An arginine stands on a strand of the bacterial molybdopterin-guanine dinucleotide biosynthesis protein A, with a charged tip at the end of a long stem. That protein is our target, and our binder is a nanobody. All the structures and binding effects here are inferred by computation, and none is measured.

The target sequence: MSHKICRVVSFEKVAPFTLRVRFDDDTVQVIDFRTVLAGELYGPLQDASLFDQVRIDPEVHTLVWPNGADFDPAILHDWPESGEALKGLAKNWTSPHPETQRASR

The starting nanobody: QLQLVESGGGLVQAGGSLRLSCTASGSTGNMGWFRQGPGKEREFVAYIFAENGEKYYADSVKGRFTISRDNAKNTLYLQMNSLKSEDTAVYYCAADVTRGGRYREVWGKGTRVTVSS

Folding the sequences together gives this model.
């Protein structure tokens, strides 16, 4: 494994909610974010107008959105492995609310 | 190592058409077209996914440009219709290729398109 720090250099939107991300080690990843846009911080990014405001944070060299959502650049860089784990977590966040309630059971 | 060679650029009047070609010297993953106009940053134009052939276009070219790929010839195409002066740019072919378990990008040298009024 290289000791080189994985930093996001640039990105392009290549489909809805899908970014082609280039890193400083010349790796590219094509990442479909829809499967991980869940929970209080990441769920609002399902609004395309908010998602499309993504920028590169010049201090931490990763993707950041106006609501403060971001990703560890190593997670983006290793997306084939890390994205699968994040899909599992996001799936739990999008589970139906236990409106059936009520802890009285 | 993978080489990408674009062709088909030239001078065309507004409202005209051009077809760009990009021939790859070997296997590629996803491919796309990008462009850089005078004094502008390089911008996305169109992309085609290798797995399922799905296509995506920048809003500025949607409905006028068509990306396609002939896998037998390892050739990517961009059909550009209803050309406008703002389409003037150097057009680059790009491919995502696997190297050591990672995708890396490869770029062609570009082909110039000039749209005159």
């Amino acid at each position: 494994m290289s000791h080189k720090i994985c930093r996001v250099v640039s990105f392009e939107k290549v489909a809805p909610f899908t970014l082609r991300v280039r890193f400083d080690d010349d790796t590219v990843q094509v990442i479909d974010f829809r499967t991980v846009l869940a929970g209080e911080l990441y769920g609002p990014l399902q609004d395309a107008s908010l998602f499309d405001q993504v920028r590169i944070d010049p201090e931490v060299h990763t993707l950041v959105w106006p609501n403060g959502a971001d990703f560890d650049p190593a997670i983006l860089h290793d997306w084939p492995e890390s994205g699968e784990a994040l899909k599992g977590l996001a799936k739990n966040w999008t589970s139906p609310h236990p409106e059936t309630q009520r802890a009285s059971r | 190592q993978l080489q990408l060679v674009e062709s088909g650029g030239g001078l065309v009047q507004a409202g005209g058409s051009l077809r760009l070609s990009c021939t790859a010297s070997g296997s590629t993953g996803n491919m796309g077209w990008f462009r850089q106009g005078p004094g502008k940053e390089r911008e996305f134009v169109a992309y085609i996914f290798a797995e399922n052939g799905e296509k995506y276009y920048a809003d500025s070219v949607k409905g006028r440009f068509t990306i396609s790929r002939d896998n037998a010839k390892n050739t990517l195409y961009l059909q550009m219709n209803s050309l406008k002066s703002e389409d003037t740019a150097v057009y680059y072919c790009a491919a995502d290729v696997t190297r050591g378990g990672r995708y890396r990008e490869v770029w062609g040298k570009g082909t110039r398109v000039t749209v005159s009024s």

Numbering runs sequentially along each chain, without an antibody scheme. The arginine is the target's R20, which meets the binder's Y47, D96 and E105. The binder's F34, F44, F49 and Y56 cover the target's stretch from E12 to P16, while residues 102 to 105 of the binder's third loop, CDR3, lie beside target residues D25 to V28. Every change is made in the binder, on the best version so far, which we call the working design.

What happens with K55→T and R104→Y together? Predicted binding is stronger, and both changes enter the working design. R104 hydrogen-bonds to the backbone of the target's D25, whereas Y104 rests against the target's D26 and T27, and the binder's R102 gains a hydrogen bond to target H77. Position 55 makes no lasting contact either way. A broad ring may suit this strand, though this mutant alone cannot apportion the credit.

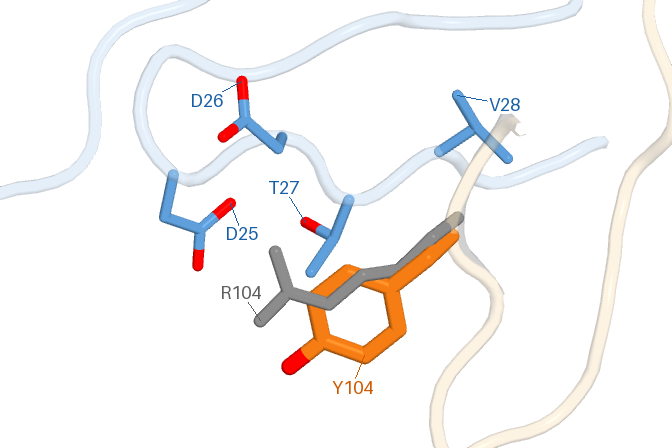
R104→Y beside target residues D25 to V28, with the old side chain gray, the new one orange and the target's residues blue. Throughout, dashed lines are the polar contacts of just the one model drawn; the text follows the consensus of the predictions, so the two can differ.

How does Y104→N fare? This mutant is expected to be a far weaker binder. The ring that lies on the target's D26 and T27 is gone, and the nanobody can no longer be placed reliably on the target. A short polar amide probably covers too little surface.

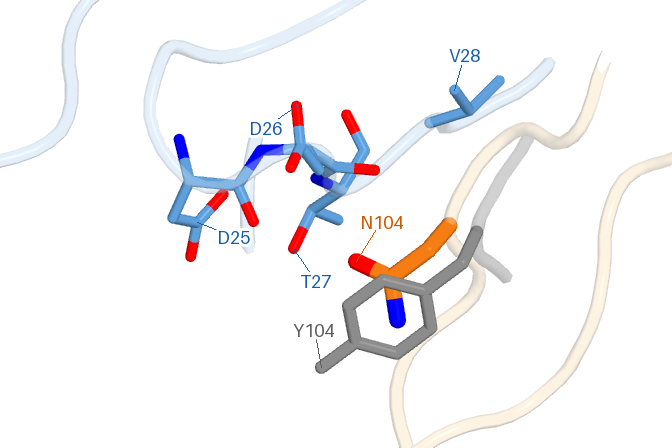
Y104→N, with target residues D25 to V28.

What about Y47→W with F49→Y? The pair is expected to reduce affinity greatly. In the working design, Y47 leans on the target's V14 and R20, and F49 on its V14, A15 and V30. The mutant has no dependable binding geometry to inspect. A hydroxyl may be unwelcome on the nonpolar patch beneath position 49, but either change could be responsible.

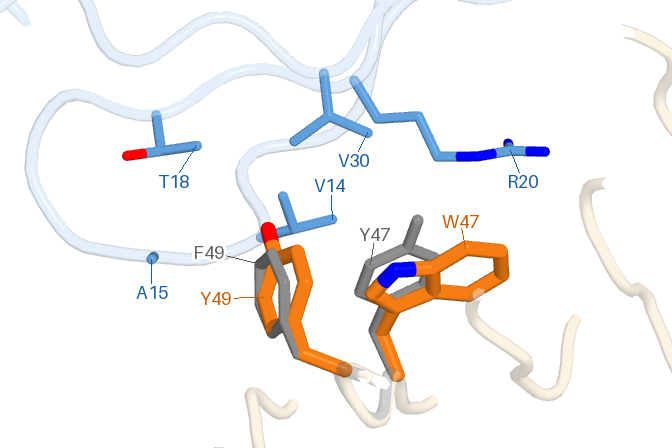
Y47→W and F49→Y laid onto the working design's pose, near target V14, A15, T18, R20 and V30.

Where do F49→M and Y104→N lead? Predicted binding is much weaker, with no settled arrangement of the complex. One ring leaves the target's V14, A15 and V30, and another leaves its D26 and T27. Since Y104→N is already very costly alone, we learn little about the methionine.

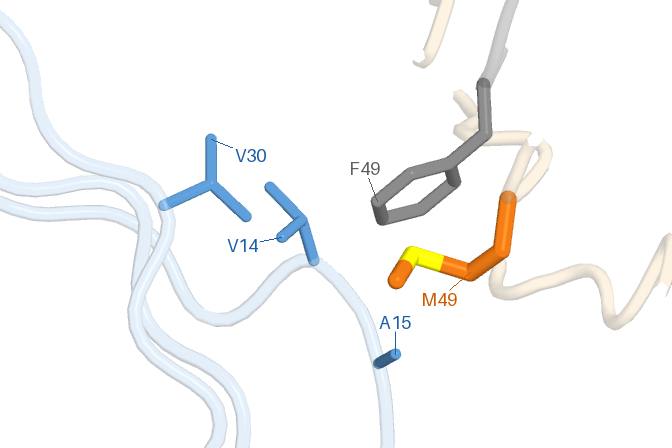
F49→M, with target residues V14, A15 and V30.

And if we combine E51→D with Y104→T? The mutant is predicted to bind far more weakly, and its placement is uncertain. E51 has no persistent target partner, so suspicion falls on replacing the ring over the target's D26 and T27 with a small branched side chain. An indirect effect from position 51 remains possible.

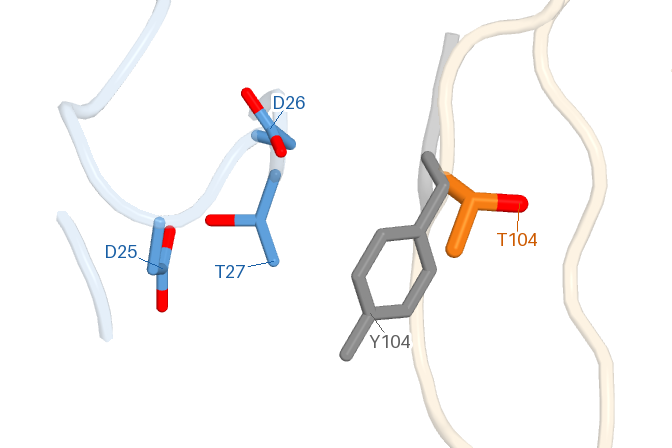
Y104→T overlaid on the working design's pose, beside target D25, D26 and T27.

What follows from Y47→F and Y56→L? We get a much weaker predicted binder, with no trustworthy model of the complex. Position 47 loses its hydroxyl beside the target's V14 and R20. Y56 hydrogen-bonds to target K13 and covers K13 to A15, and leucine offers neither its hydroxyl nor its flat face. Either loss, or both, may matter.

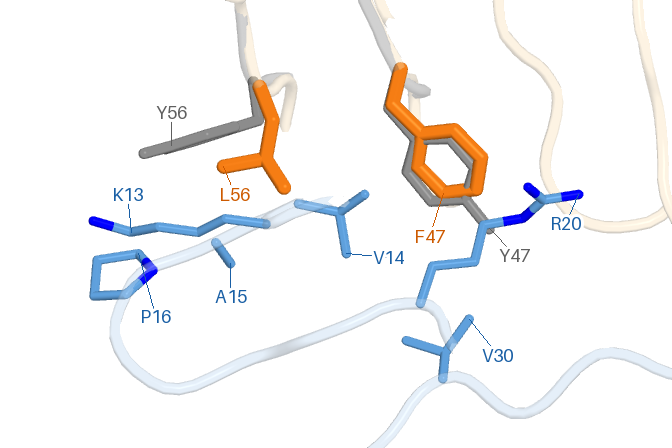
Y47→F and Y56→L placed on the working design's pose, near target K13 to P16, R20 and V30.

What do G100→N and Y104→T do together? They are expected to reduce affinity. Where Y104 lies on the target's D26 and T27, T104 only grazes D26 and V28, and position 100 holds no lasting contact before or after. The binder's R102 trades packing against target T27 for a hydrogen bond, and loses both its packing against target H77 and its bond to that residue's backbone. The tyrosine may therefore help to position R102.

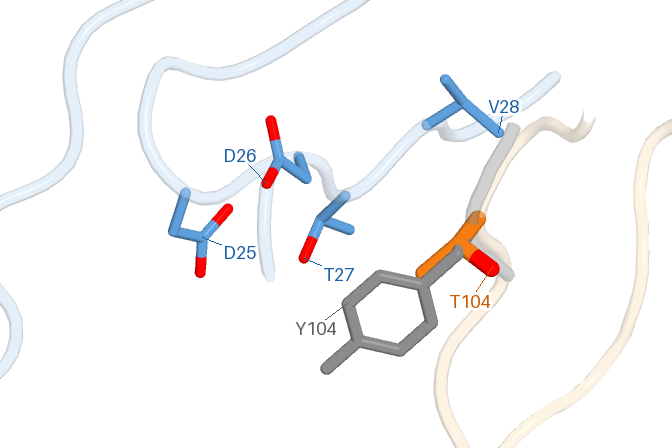
Y104→T, with target residues D25 to V28.

How does Y104→R compare? Predicted binding is weaker. The arginine merely brushes the target's D25 to V28, where the tyrosine sits against D26 and T27. Because T55 stays in place, this mutant isolates position 104. Even beside two target aspartates, a ring's packing appears to be worth more than a positive charge. The binder's R102 also comes off target T27 and approaches the like charge of target K4.

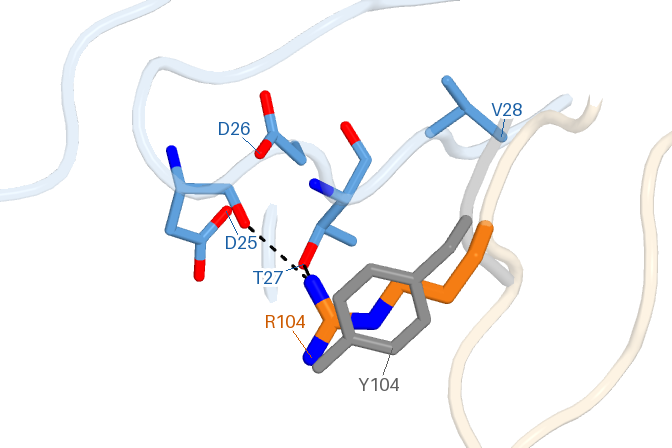
Y104→R, alongside the target's D25 to V28.

Suppose we make Y47→M and E105→Q? The two are expected to reduce affinity sharply, and the binding geometry becomes unclear. E105 forms salt bridges with the target's R20 and R22 and lies against R22 and V28. Glutamine has nearly the same shape but no charge, a plausible cause, although the ring over target V14 and R20 disappears at the same time.

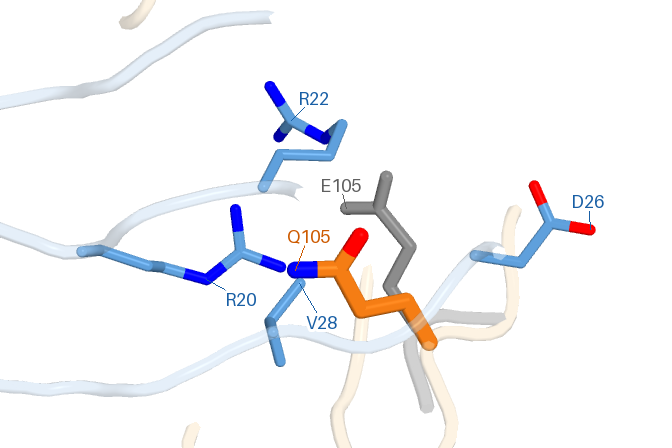
E105→Q superimposed on the working design's pose, with target R20, R22, D26 and V28.

What is the effect of Y103→E with Y104→T? This mutant is predicted to bind much more weakly and finds no convincing position. Y103 touches the target's V28 and shares a backbone hydrogen bond with it. Glutamate could in principle keep that bond, but it brings a charge to a nonpolar neighbor. With the ring over target D26 and T27 also removed, we cannot divide the blame.

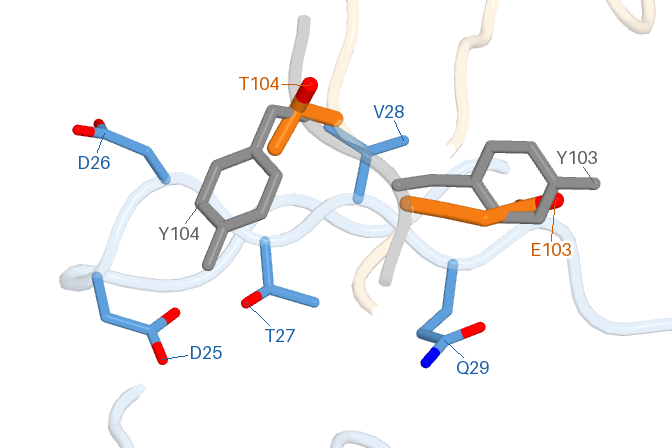
Y103→E and Y104→T, along target residues D25 to Q29.

How about Y56→V and E105→P? Predicted binding is far weaker, and no reliable complex emerges. Valine cannot reproduce Y56's hydrogen bond to target K13 and has less surface to lay over K13 to A15. Proline gives up the salt bridges to target R20 and R22 and may also distort the loop.

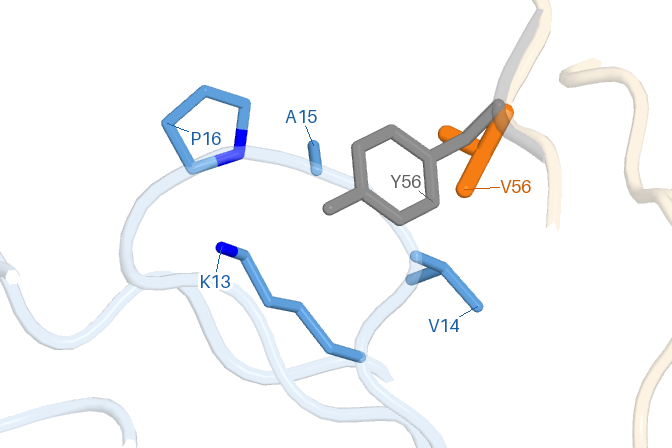
Y56→V set onto the working design's pose, beside target K13 to P16.

What comes of G29→Y and Y103→T? The result is expected to be a much weaker binder, whose orientation is unresolved. The binder's G29 has no regular contact with the target, while Y103 meets target V28 through both packing and a backbone bond. Threonine may be too small there, or a bulky residue in place of glycine may disturb the nanobody's first loop.

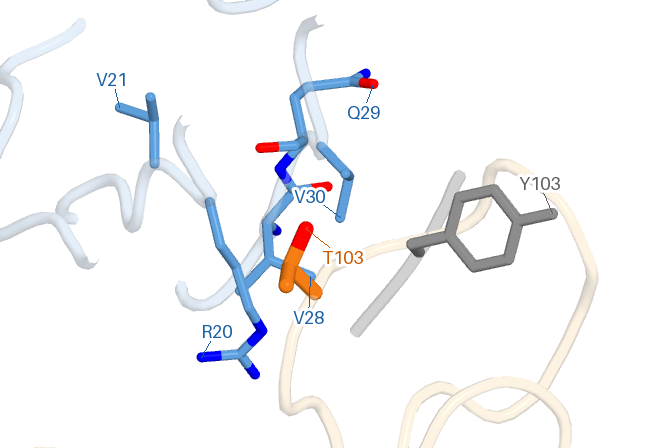
Y103→T mapped onto the working design's pose, near target R20, V21 and V28 to V30.

What should we expect from Y56→F and D96→K? They are expected to reduce affinity severely, leaving the complex ill defined. D96 forms a salt bridge with the target's R20 and touches its V28, so lysine would put a positive charge beside a positive partner. That seems the likelier cause, though phenylalanine also gives up the hydroxyl with which Y56 can bond to target K13.

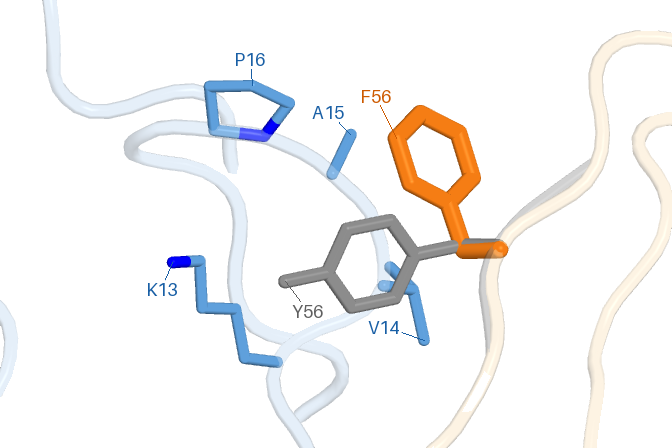
Y56→F laid over the working design's pose, with target K13 to P16.

Where does Y47→W with E54→S take us? The mutant is predicted to bind more tightly, and both changes join the working design. W47 lies on the target's V14 and R20, as the tyrosine does, and position 54 has no stable contact in either form. The binder's R102 loses its packing against target H77. The larger ring may cover the valine and the arginine's stem more fully. Its acceptance here also casts suspicion on F49→Y in the earlier pairing.

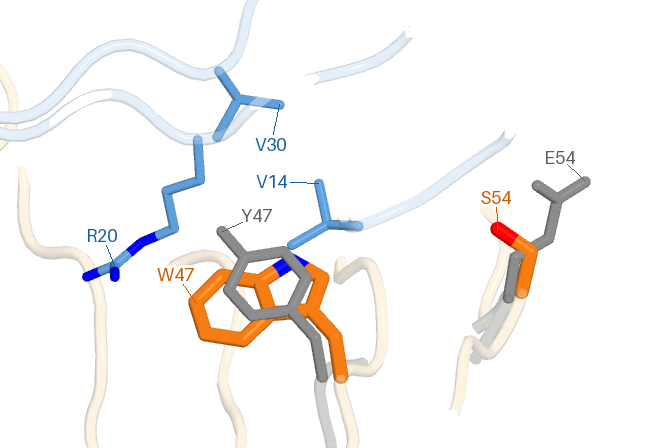
Y47→W and E54→S, with target residues V14, R20 and V30.

What if we now make W47→Y and E51→D? Predicted binding is weaker. Either ring meets the target's V14 and R20, and neither acid at 51 keeps a target partner, so the contacts do not explain the difference. With S54 retained, the result fits a preference for tryptophan at 47, although E51→D could contribute.

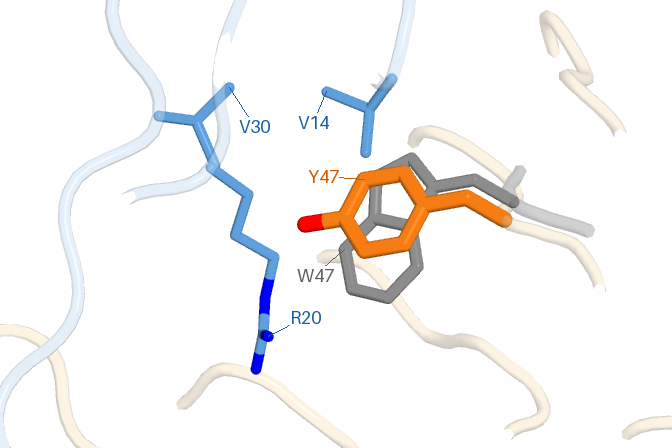
W47→Y, next to the target's V14, R20 and V30.

How do Y56→F and Y103→F fare together? Predicted affinity is about the same, and the working design keeps its tyrosines. F56 loses the hydrogen bond to target K13 but still covers K13 to P16. F103 preserves the backbone bond to target V28 and adds packing against it. Both hydroxyls thus appear dispensable, which points toward D96→K as the trouble in the earlier mutant containing F56.

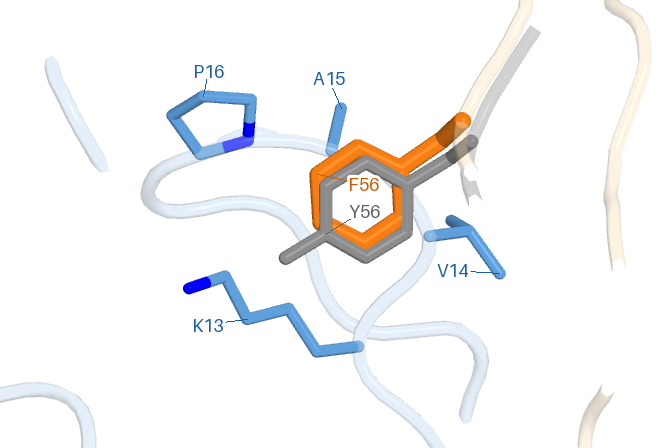
Y56→F, against target residues K13 to P16.

And W47→F with E105→D? This is expected to be a far weaker binder, with no credible placement on the target. Aspartate keeps the charge but is one carbon shorter, and may not reach both target R20 and R22 as E105 does. The ring over target V14 and R20 shrinks too, so the two effects remain entangled.

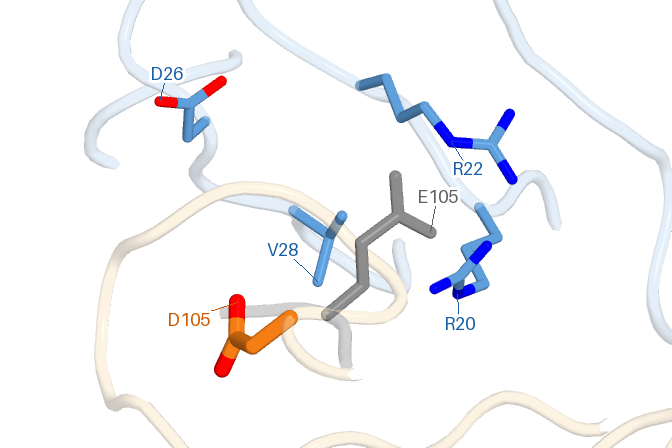
E105→D overlaid on the working design's pose, among target R20, R22, D26 and V28.

What do F49→I and R102→S bring? Predicted binding is much weaker, and the mutant's contacts cannot be read with confidence. Isoleucine replaces the flat ring on the target's V14, A15 and V30. R102 rests on target T27, hydrogen-bonds to H77 and forms a salt bridge with D78, a span that small, neutral serine is unlikely to cover. Either change could account for the drop.

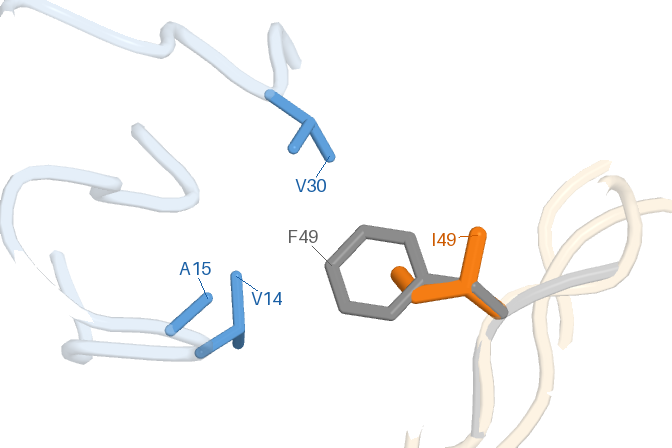
F49→I placed on the working design's pose, near target V14, A15 and V30.

What does T98→L do? It is expected to enhance affinity, and it enters the working design. Neither threonine nor leucine keeps a contact with the target, but the binder's E105 gains a backbone-to-backbone hydrogen bond with target D26. The effect is presumably indirect, with leucine perhaps favoring a loop shape that pairs better with the target's strand.

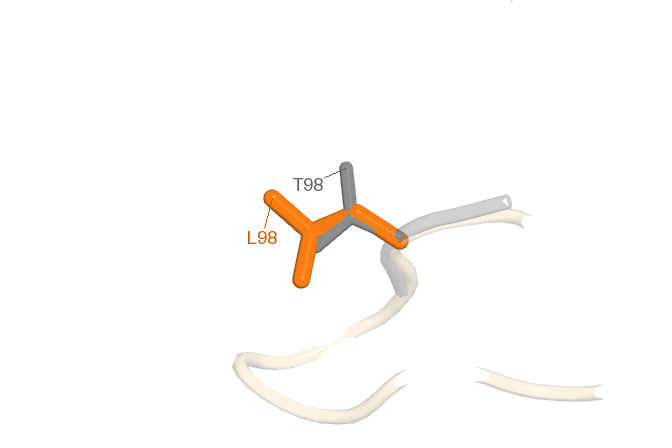
T98→L, with no target residue near enough to be drawn.

The best design overall carries Y47→W, E54→S, K55→T, T98→L and R104→Y. It is predicted to bind far more tightly than the starting nanobody, and its interface is modelled with moderate confidence.

Its sequence: QLQLVESGGGLVQAGGSLRLSCTASGSTGNMGWFRQGPGKEREFVAWIFAENGSTYYADSVKGRFTISRDNAKNTLYLQMNSLKSEDTAVYYCAADVLRGGRYYEVWGKGTRVTVSS

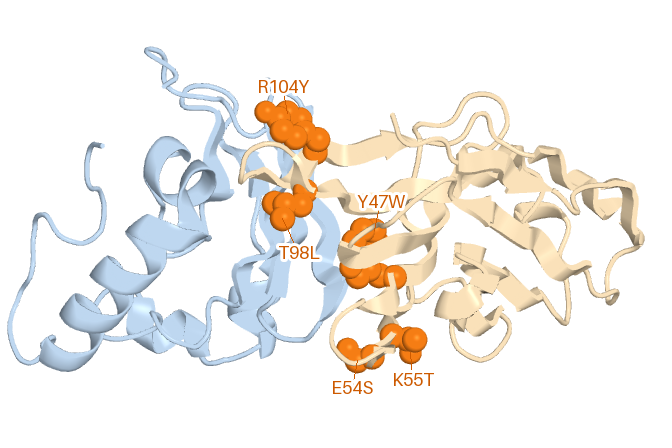
The whole final complex, with the target pale blue, the binder pale orange and the side chains that differ from the start as orange spheres.

So what does this target want from a binder? The predictions favor aromatic cover over the target's E12 to P16. The binder's F34 and F44 supply some of it, though neither is varied here. Tryptophan appears best at 47, over target V14 and R20, with phenylalanine at 49 on V14, A15 and V30, and either tyrosine or phenylalanine at 56. They also favor acids facing the target's arginines, with the binder's D96 paired to R20 and its E105 reaching both R20 and R22.

Along the target's D26 to V28, the predictions favor a loop that pairs backbone to backbone, with rings at 103 and 104, leucine at 98 and an arginine at 102 reaching target D78. The clearest things to avoid are asparagine or arginine in place of Y104. On the less direct evidence of paired changes, the predictions also disfavor threonine at 104, a positive charge at 96, a shorter or neutral residue at 105, a hydroxyl at 49 and the loss of a ring at 47, 49, 56 or 103.